# Interface mutations in a minibinder against a Micromonospora DUF5666 protein

The target was a DUF5666 domain-containing protein from Micromonospora.

Target sequence: MAVQRGVVTAVDGGGGMTVKSADGFTLNWTFGDGLRVVERGRTIPSSDVEVGTELGVAGAKAGDSTTARLIVVPVRK

Starting binder sequence: SSNEPKKEILAAAKFLKSIYEILKASGGSASAALQALLSAMGFKSAKDFVDFYEKIKDEIEELIKELEKELAQ

In silico complex, binder last:
């Protein structure tokens, strides 16, 4: 289980994102099959995740790969 | 199509919920081990986690209920 809270600093054509935590820790996340993106009050498509989004992300770590399964966007824009 | 992504999503949602329940039961106090885990995840404090989770608590609860129903079929 891998979990990260941070801000999206890059998006990868709908296939993934880079997230940076407040302490500078950075991970590249690949969007996994069945990925659920939950914004306060609704579910949104992963394509709505953009640079500057504040979020939490959780998923699976396999070797050097980190696959997103759940994204939580606690604040609407 | 497969249940494996749903099981992983459910595990992630339950993991966040279990941290929240521990912190609520302790009045917001975290053990040194839990504080280290929260810091490694990018949370500044137990309060930061609680404030974050409470913004989406209902959505996490609904997601858990939905996935448990789907996986029980």
């Amino acid at each position: 289980m891998a979990v990260q809270r941070g801000v999206v600093t890059a998006v990868d054509g709908g296939g993934g994102m880079t997230v940076k935590s407040a302490d500078g820790f950075t991970l590249n996340w690949t969007f996994g099959d069945g990925l659920r993106v939950v914004e306060r009050g609704r579910t949104i498509p992963s394509s709505d995740v953009e640079v500057g989004t504040e979020l939490g992300v959780a998923g699976a770590k396999a070797g050097d790969s980190t696959t997103a399964r759940l994204i939580v966007v606690p604040v609407r824009k | 199509s497969s249940n494996e992504p749903k099981k992983e999503i459910l595990a992630a949602a339950k993991f966040l919920k279990s941290i929240y329940e521990i912190l609520k039961a302790s009045g917001g106090s975290a053990s040194a081990a839990l504080q280290a885990l929260l810091s490694a995840m990018g949370f500044k404090s137990a309060k930061d986690f609680v404030d974050f989770y409470e913004k989406i608590k209902d959505e996490i609860e609904e997601l858990i209920k939905e996935l448990e129903k789907e996986l029980a079929q």

All structures and effects on binding described here came from computed models of the complex, and none was measured.

## The surface around target Arg5 and Pro74

The first round tested Phe52Ile in the binder's third helix, where the phenylalanine lay against target Arg5, Leu55, Gly56, Val72 and Pro74. The binder with Phe52Ile was predicted to underperform the running best, still the starting design, by a wide margin. It could not be placed reliably on the target. A short, branched side chain probably could not cover the surface spanned by the flat ring.

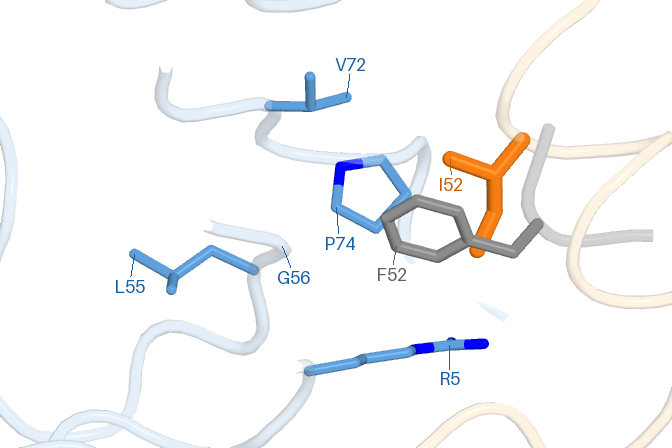
Phe52Ile, with the old side chain in gray, the new one in orange, and target Arg5, Leu55, Gly56, Val72 and Pro74 in blue. The close-ups each come from a single predicted structure, whose polar contacts are dashed; only those that persist from model to model count as bonds in the text.

Round 2 introduced Asp48Trp in the same helix, replacing an aspartate that formed a salt bridge with target Arg5. Relative to the running best, the mutation made the design a much poorer binder in the prediction. No dependable binding mode emerged. Loss of the charge pair, the bulk of the indole, or both may have been responsible.

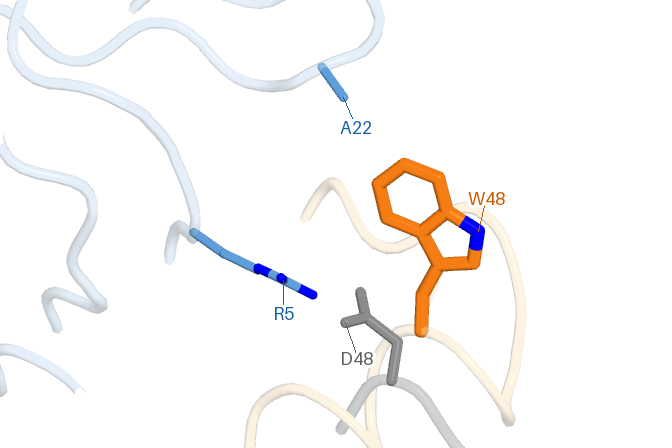
Asp48Trp, shown with target Arg5 and Ala22.

In round 3, Phe43Trp enlarged a binder loop residue that rested on target Arg5. The computed effect was strongly unfavorable for binding, and the starting design remained the running best. The variant's position on the target was too uncertain for contacts to be assigned, but the larger ring system may not have fitted beside the arginine.

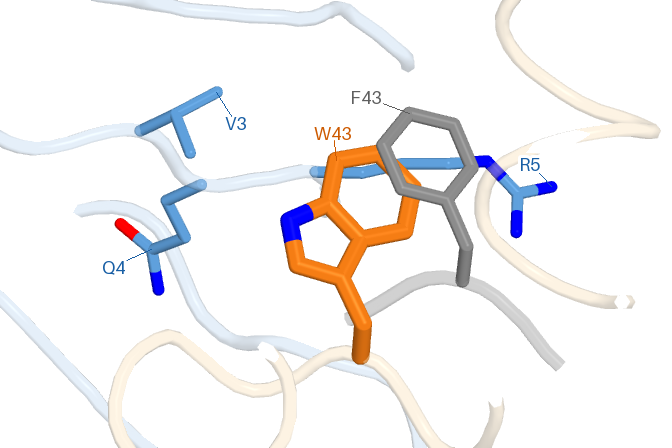
Phe43Trp, shown with target Val3, Gln4 and Arg5.

Round 4 tested Lys55Arg in the third helix, where the lysine touched target Pro74. The binder with Lys55Arg was predicted to outbind the running best, and the mutation was carried forward. The arginine kept that contact, formed a salt bridge with target Glu54 and lay against target Val75 and Lys77. Both its side chain and its main chain hydrogen-bonded to the Val75 backbone. These gains, helped by the reach and multiple hydrogen-bond donors of the guanidinium group, apparently outweighed the nearby positive charge of target Arg5. Among other shifts, binder Glu70 paired with target Arg36, and binder Phe52 lost contact with target Val72.

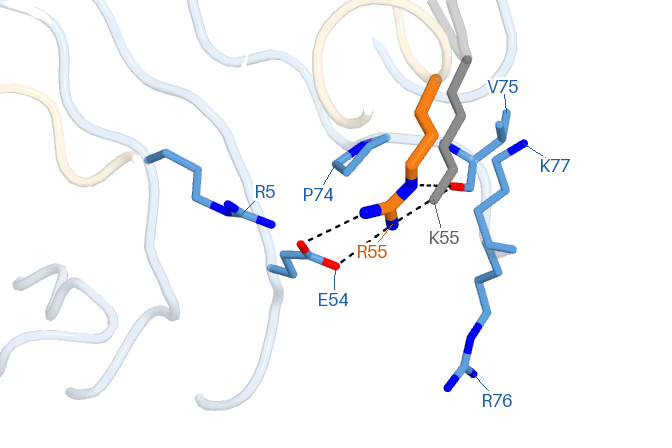
Lys55Arg, shown with target Arg5, Glu54, Pro74, Val75 and Lys77.

## The first helix against target Met1 and Arg69

Round 5 placed Ala12Val in the binder's first helix, where the alanine only grazed target Met1, Ala58 and Leu70. The mutation left the design a predicted equivalent of the running best and was not retained. Valine settled against Met1 and Ala58, while binder Phe15 lost contact with target Val3, so one hydrophobic contact may simply have been traded for another.

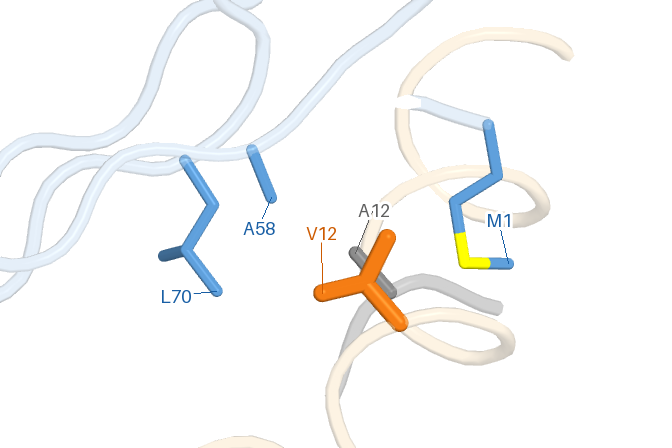
Ala12Val, shown with target Met1, Ala58 and Leu70.

In round 6, Phe15Met replaced a first-helix ring that contacted target Met1 and Val3. The modelled effect was neutral for binding, and phenylalanine stayed. Methionine reached Met1 but not Val3, which suggested that this patch accepted a flexible hydrophobic chain about as readily as an aromatic one.

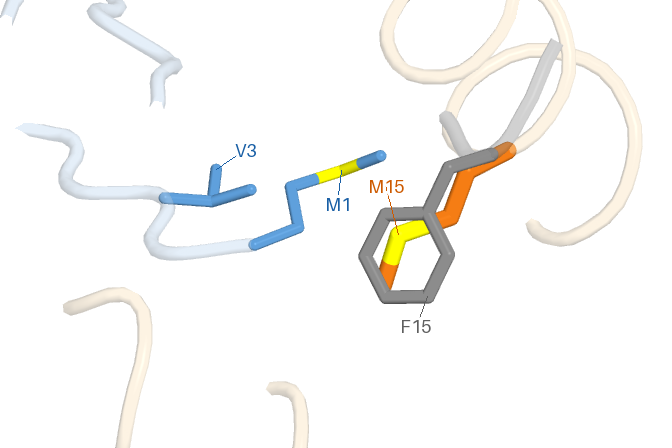
Phe15Met, shown with target Met1 and Val3.

Round 7 combined Pro5Val and Gly28Leu. The proline, in the first helix, touched target Gly34, whereas the glycine lay in a loop with no persistent target contact. The binder with both mutations was predicted to outbind the running best, and both were kept. Binder Val5 retained Gly34 and added target Arg69, against which binder Glu8 no longer packed, and binder Lys6 came close to target Arg36. Binder Leu28 made no lasting contact. The valine's added packing offered a plausible explanation, but neither mutation was tested alone, and an indirect contribution from the loop could not be excluded.

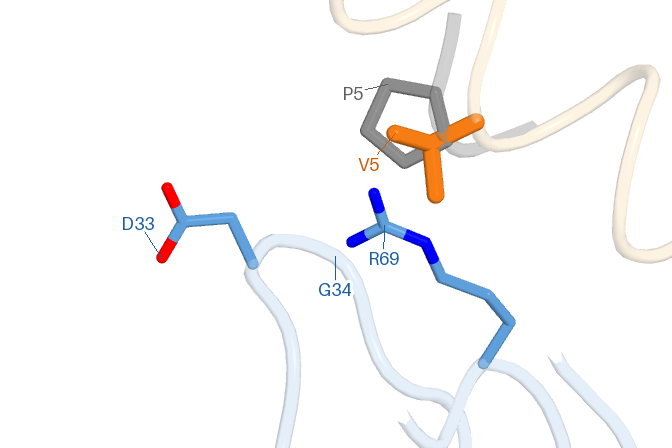
Pro5Val, shown with target Asp33, Gly34 and Arg69.

## The target's Arg40 loop and the binder's periphery

Round 8 tested Glu59Ser in the third helix. The glutamate lay against target Val38, Arg40 and Gly41 and hydrogen-bonded to the backbone of the latter two. Relative to the running best, Glu59Ser made the design a better predicted binder, and it was adopted. Serine preserved the hydrogen bonds and the Val38 contact, while binder Glu62 came to rest on Gly41. A small polar residue probably satisfied the loop backbone with less crowding and without the cost of partly burying a charge.

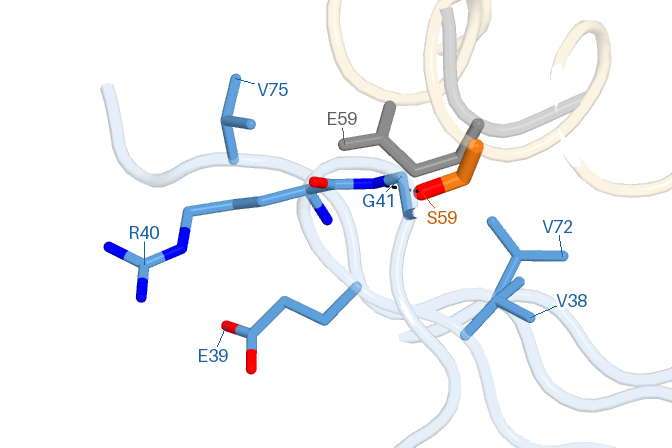
Glu59Ser, shown with target Val38, Glu39, Arg40 and Gly41.

In round 9, Ile56Leu altered a third-helix residue seated on target Val72 and Pro74. The predicted effect on binding was neutral, so isoleucine was retained. Leucine held the same partners, and new contacts nearby, including binder Lys57 with target Val75, brought no evident benefit. Hydrophobic character seemed to matter more here than the position of the branch.

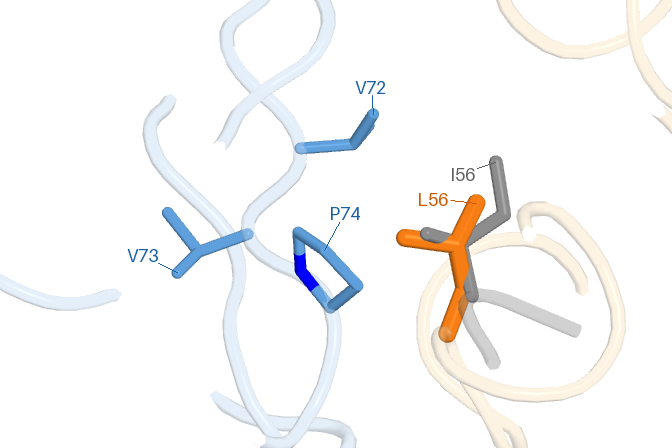
Ile56Leu, shown with target Val72, Val73 and Pro74.

Round 10 paired Lys14Arg with Ile22His, at first-helix positions that did not consistently touch the target. The binder with this pair was predicted to match the running best, which remained unchanged. Neither new residue engaged the target, in keeping with both lying outside the interface.

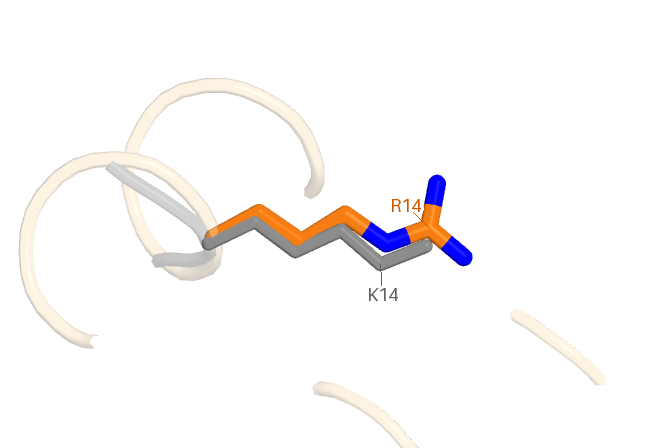
Lys14Arg, with no target residue near enough to be drawn.

Round 11 introduced Ser59Tyr, replacing the serine that touched target Val38 and bonded to the backbone of Arg40 and Gly41. In the model, this made the design a far poorer binder than the running best, and serine was kept. Tyrosine spread over target Val38, Glu39, Arg40, Gly41 and Val75, but the hydrogen bond to Gly41 disappeared, as did the contact between Gly41 and binder Glu62. Together with round 8, this suggested that a close backbone fit counted for more at this loop than broad side-chain contact.

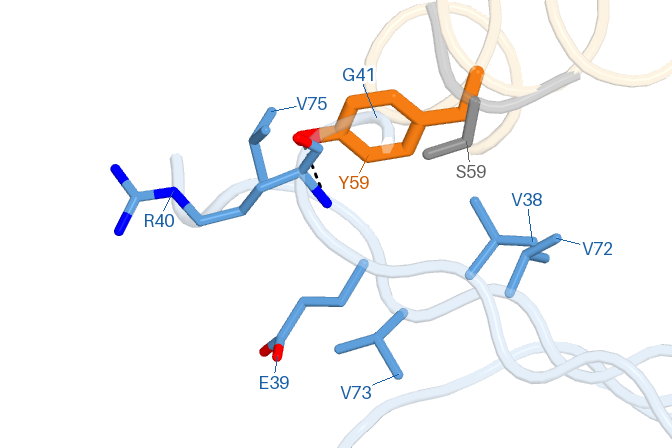
Ser59Tyr, shown with target Val38, Glu39, Arg40, Gly41 and Val75.

## The binder loop and helix facing target Arg5

Round 12 combined Lys44Leu, at a loop residue that just brushed target Ala22, with Phe52His, at the ring covering target Arg5, Leu55, Gly56 and Pro74. The computed effect was highly unfavorable for binding, and both were discarded. No trustworthy arrangement of the complex was obtained. Histidine's smaller, more polar ring may have suited the site poorly, consistent with the sensitivity of position 52 in round 1, although Lys44Leu could also have contributed.

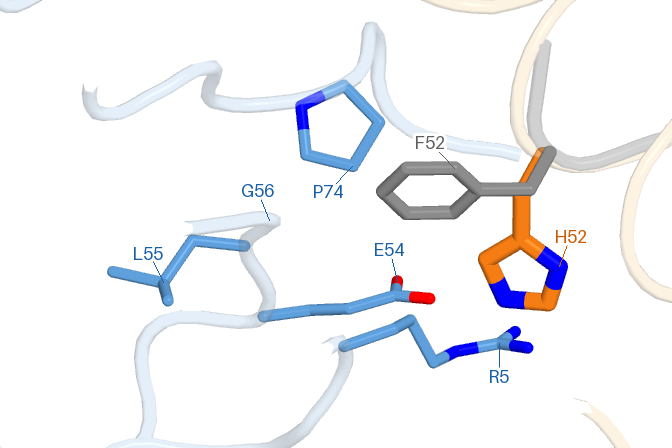
Phe52His, overlaid on the earlier design's pose, with target Arg5, Glu54, Leu55, Gly56 and Pro74.

Round 13 joined Ala13Met and Phe43Asn. The first-helix alanine made only glancing contact with target Leu70, and the loop phenylalanine leaned on target Arg5. The binder with both mutations was expected to perform on a par with the running best, and neither was carried forward. Methionine packed against Leu70, and asparagine hydrogen-bonded to Arg5. Among other changes, binder Phe15 parted from target Val3, and binder Leu63 from target Leu70. Position 43 thus appeared able to use a smaller polar residue where it had not accepted tryptophan, though the methionine might have masked a loss.

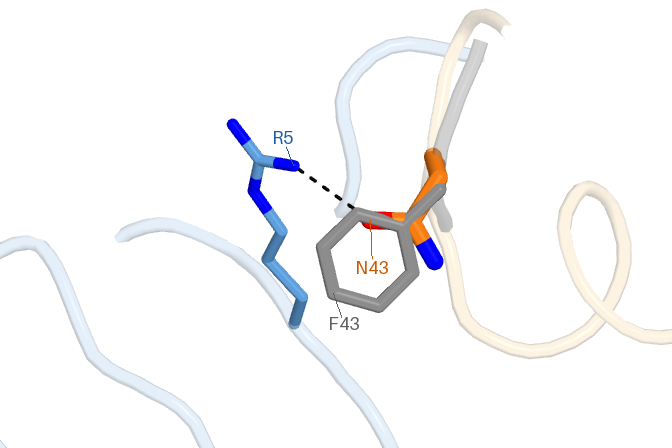
Phe43Asn, shown with target Arg5.

## The surface around target Arg36

Round 14 tested Ile9Tyr with Leu67Glu. The first-helix isoleucine sat among target Arg36, Arg69 and Leu70, while the third-helix leucine scarcely reached Arg36. Relative to the running best, the pair made the design a poorer predicted binder and was dropped. Tyrosine still touched Leu70 and Arg36, hydrogen-bonding to the latter, but lost Arg69, and the glutamate found no stable partner on the target. The ring may have fitted less well than isoleucine, or removing the leucine may have disturbed the binder's own packing; the two effects could not be separated.

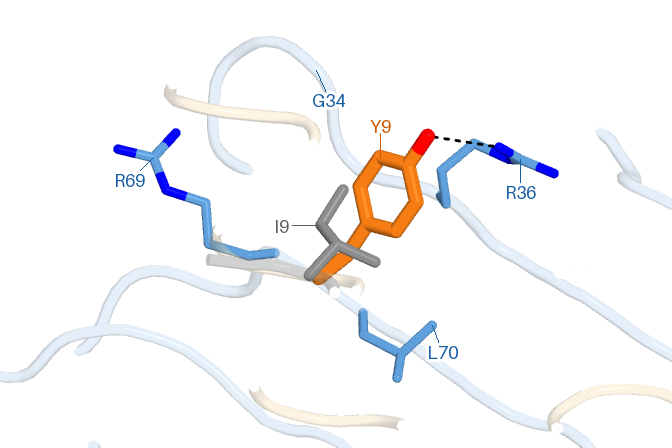
Ile9Tyr, shown with target Gly34, Arg36, Arg69 and Leu70.

In round 15, Glu70Thr replaced a third-helix glutamate that formed a salt bridge with target Arg36. The effect was modelled as neutral for binding, and glutamate remained. Threonine had no sustained target contact, but binder Glu66, one helical turn away, took over the salt bridge and probably compensated.

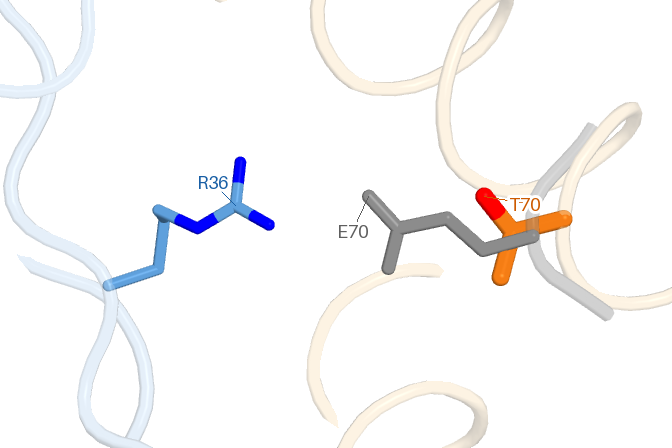
Glu70Thr, shown with target Arg36.

Round 16 introduced Leu63Glu at a third-helix position in contact with target Leu70. The binder with Leu63Glu was predicted to match the running best and was not adopted. The glutamate gave up Leu70, formed a salt bridge with target Arg36 and touched target Val38. The new charge pair may have done no more than repay the lost hydrophobic contact and the cost of desolvation.

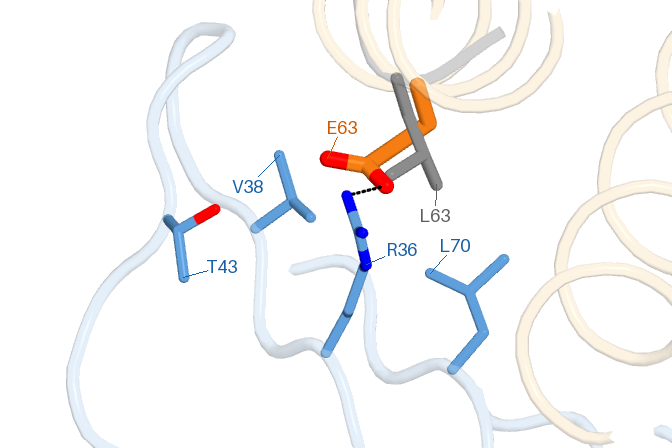
Leu63Glu, shown with target Arg36, Val38, Thr43 and Leu70.

Round 17 tested Leu63Met, again replacing the leucine beside target Leu70. By prediction, this gave a binder equivalent to the running best, and leucine stayed. Methionine lay against target Arg36 instead. Position 63 therefore seemed permissive, with different side chains finding different partners of similar value.

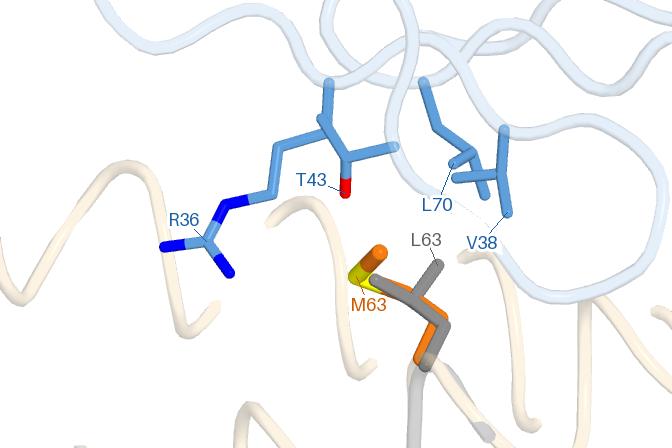
Leu63Met, shown with target Arg36, Val38, Thr43 and Leu70.

In round 18, Lys6Tyr replaced a first-helix lysine whose positive charge lay near that of target Arg36. The computed effect was neutral for binding, and the mutation was not kept. Tyrosine only skimmed Arg36, whose salt bridge moved from binder Glu70 to Glu66. The repulsion had perhaps been weak, offset by these neighboring glutamates.

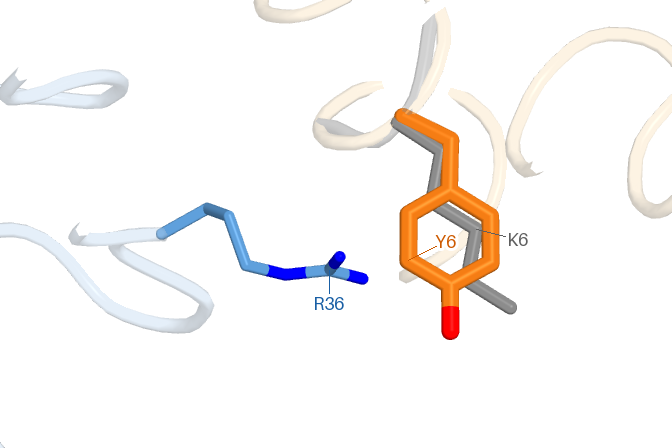
Lys6Tyr, shown with target Arg36.

## The interface as a whole

The best design overall carried Pro5Val, Gly28Leu, Lys55Arg and Glu59Ser. It was predicted to bind far better than the starting design, and its interface was modelled with confidence.

Final binder sequence: SSNEVKKEILAAAKFLKSIYEILKASGLSASAALQALLSAMGFKSAKDFVDFYERIKDSIEELIKELEKELAQ

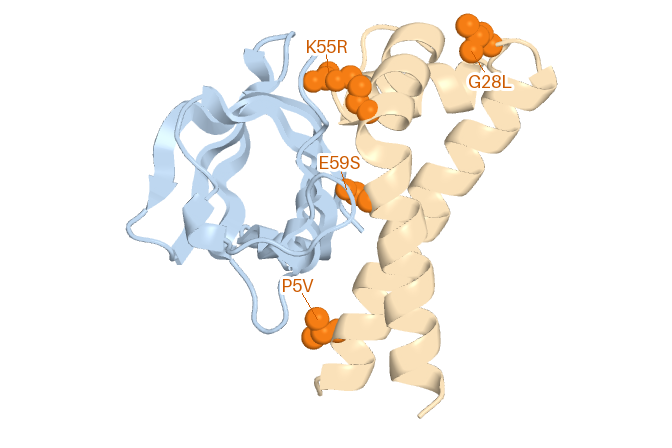
The final complex, with the target in pale blue, the binder in pale orange and the side chains that differ from the start as orange spheres.

The predictions favored a binder anchored around target Arg5 and Pro74, with phenylalanine at binder position 52, aspartate at 48 to pair with Arg5, and arginine at 55 to reach target Glu54 and the Val75 backbone. At position 59 they favored a small hydrogen-bonding residue against the backbone of target Arg40 and Gly41. Aliphatic side chains at 5 and 9 were preferred near target Arg69, although that evidence came only from paired mutations. Binder Met41, whose backbone bonded to that of target Arg5, was never varied.

Positions 12, 15 and 56 each accepted another hydrophobic residue, and positions 6, 63 and 70 tolerated changes of charge near target Arg36 with little predicted effect. The models argued most strongly against tryptophan at 43 or 48, tyrosine at 59, and a smaller side chain in place of Phe52.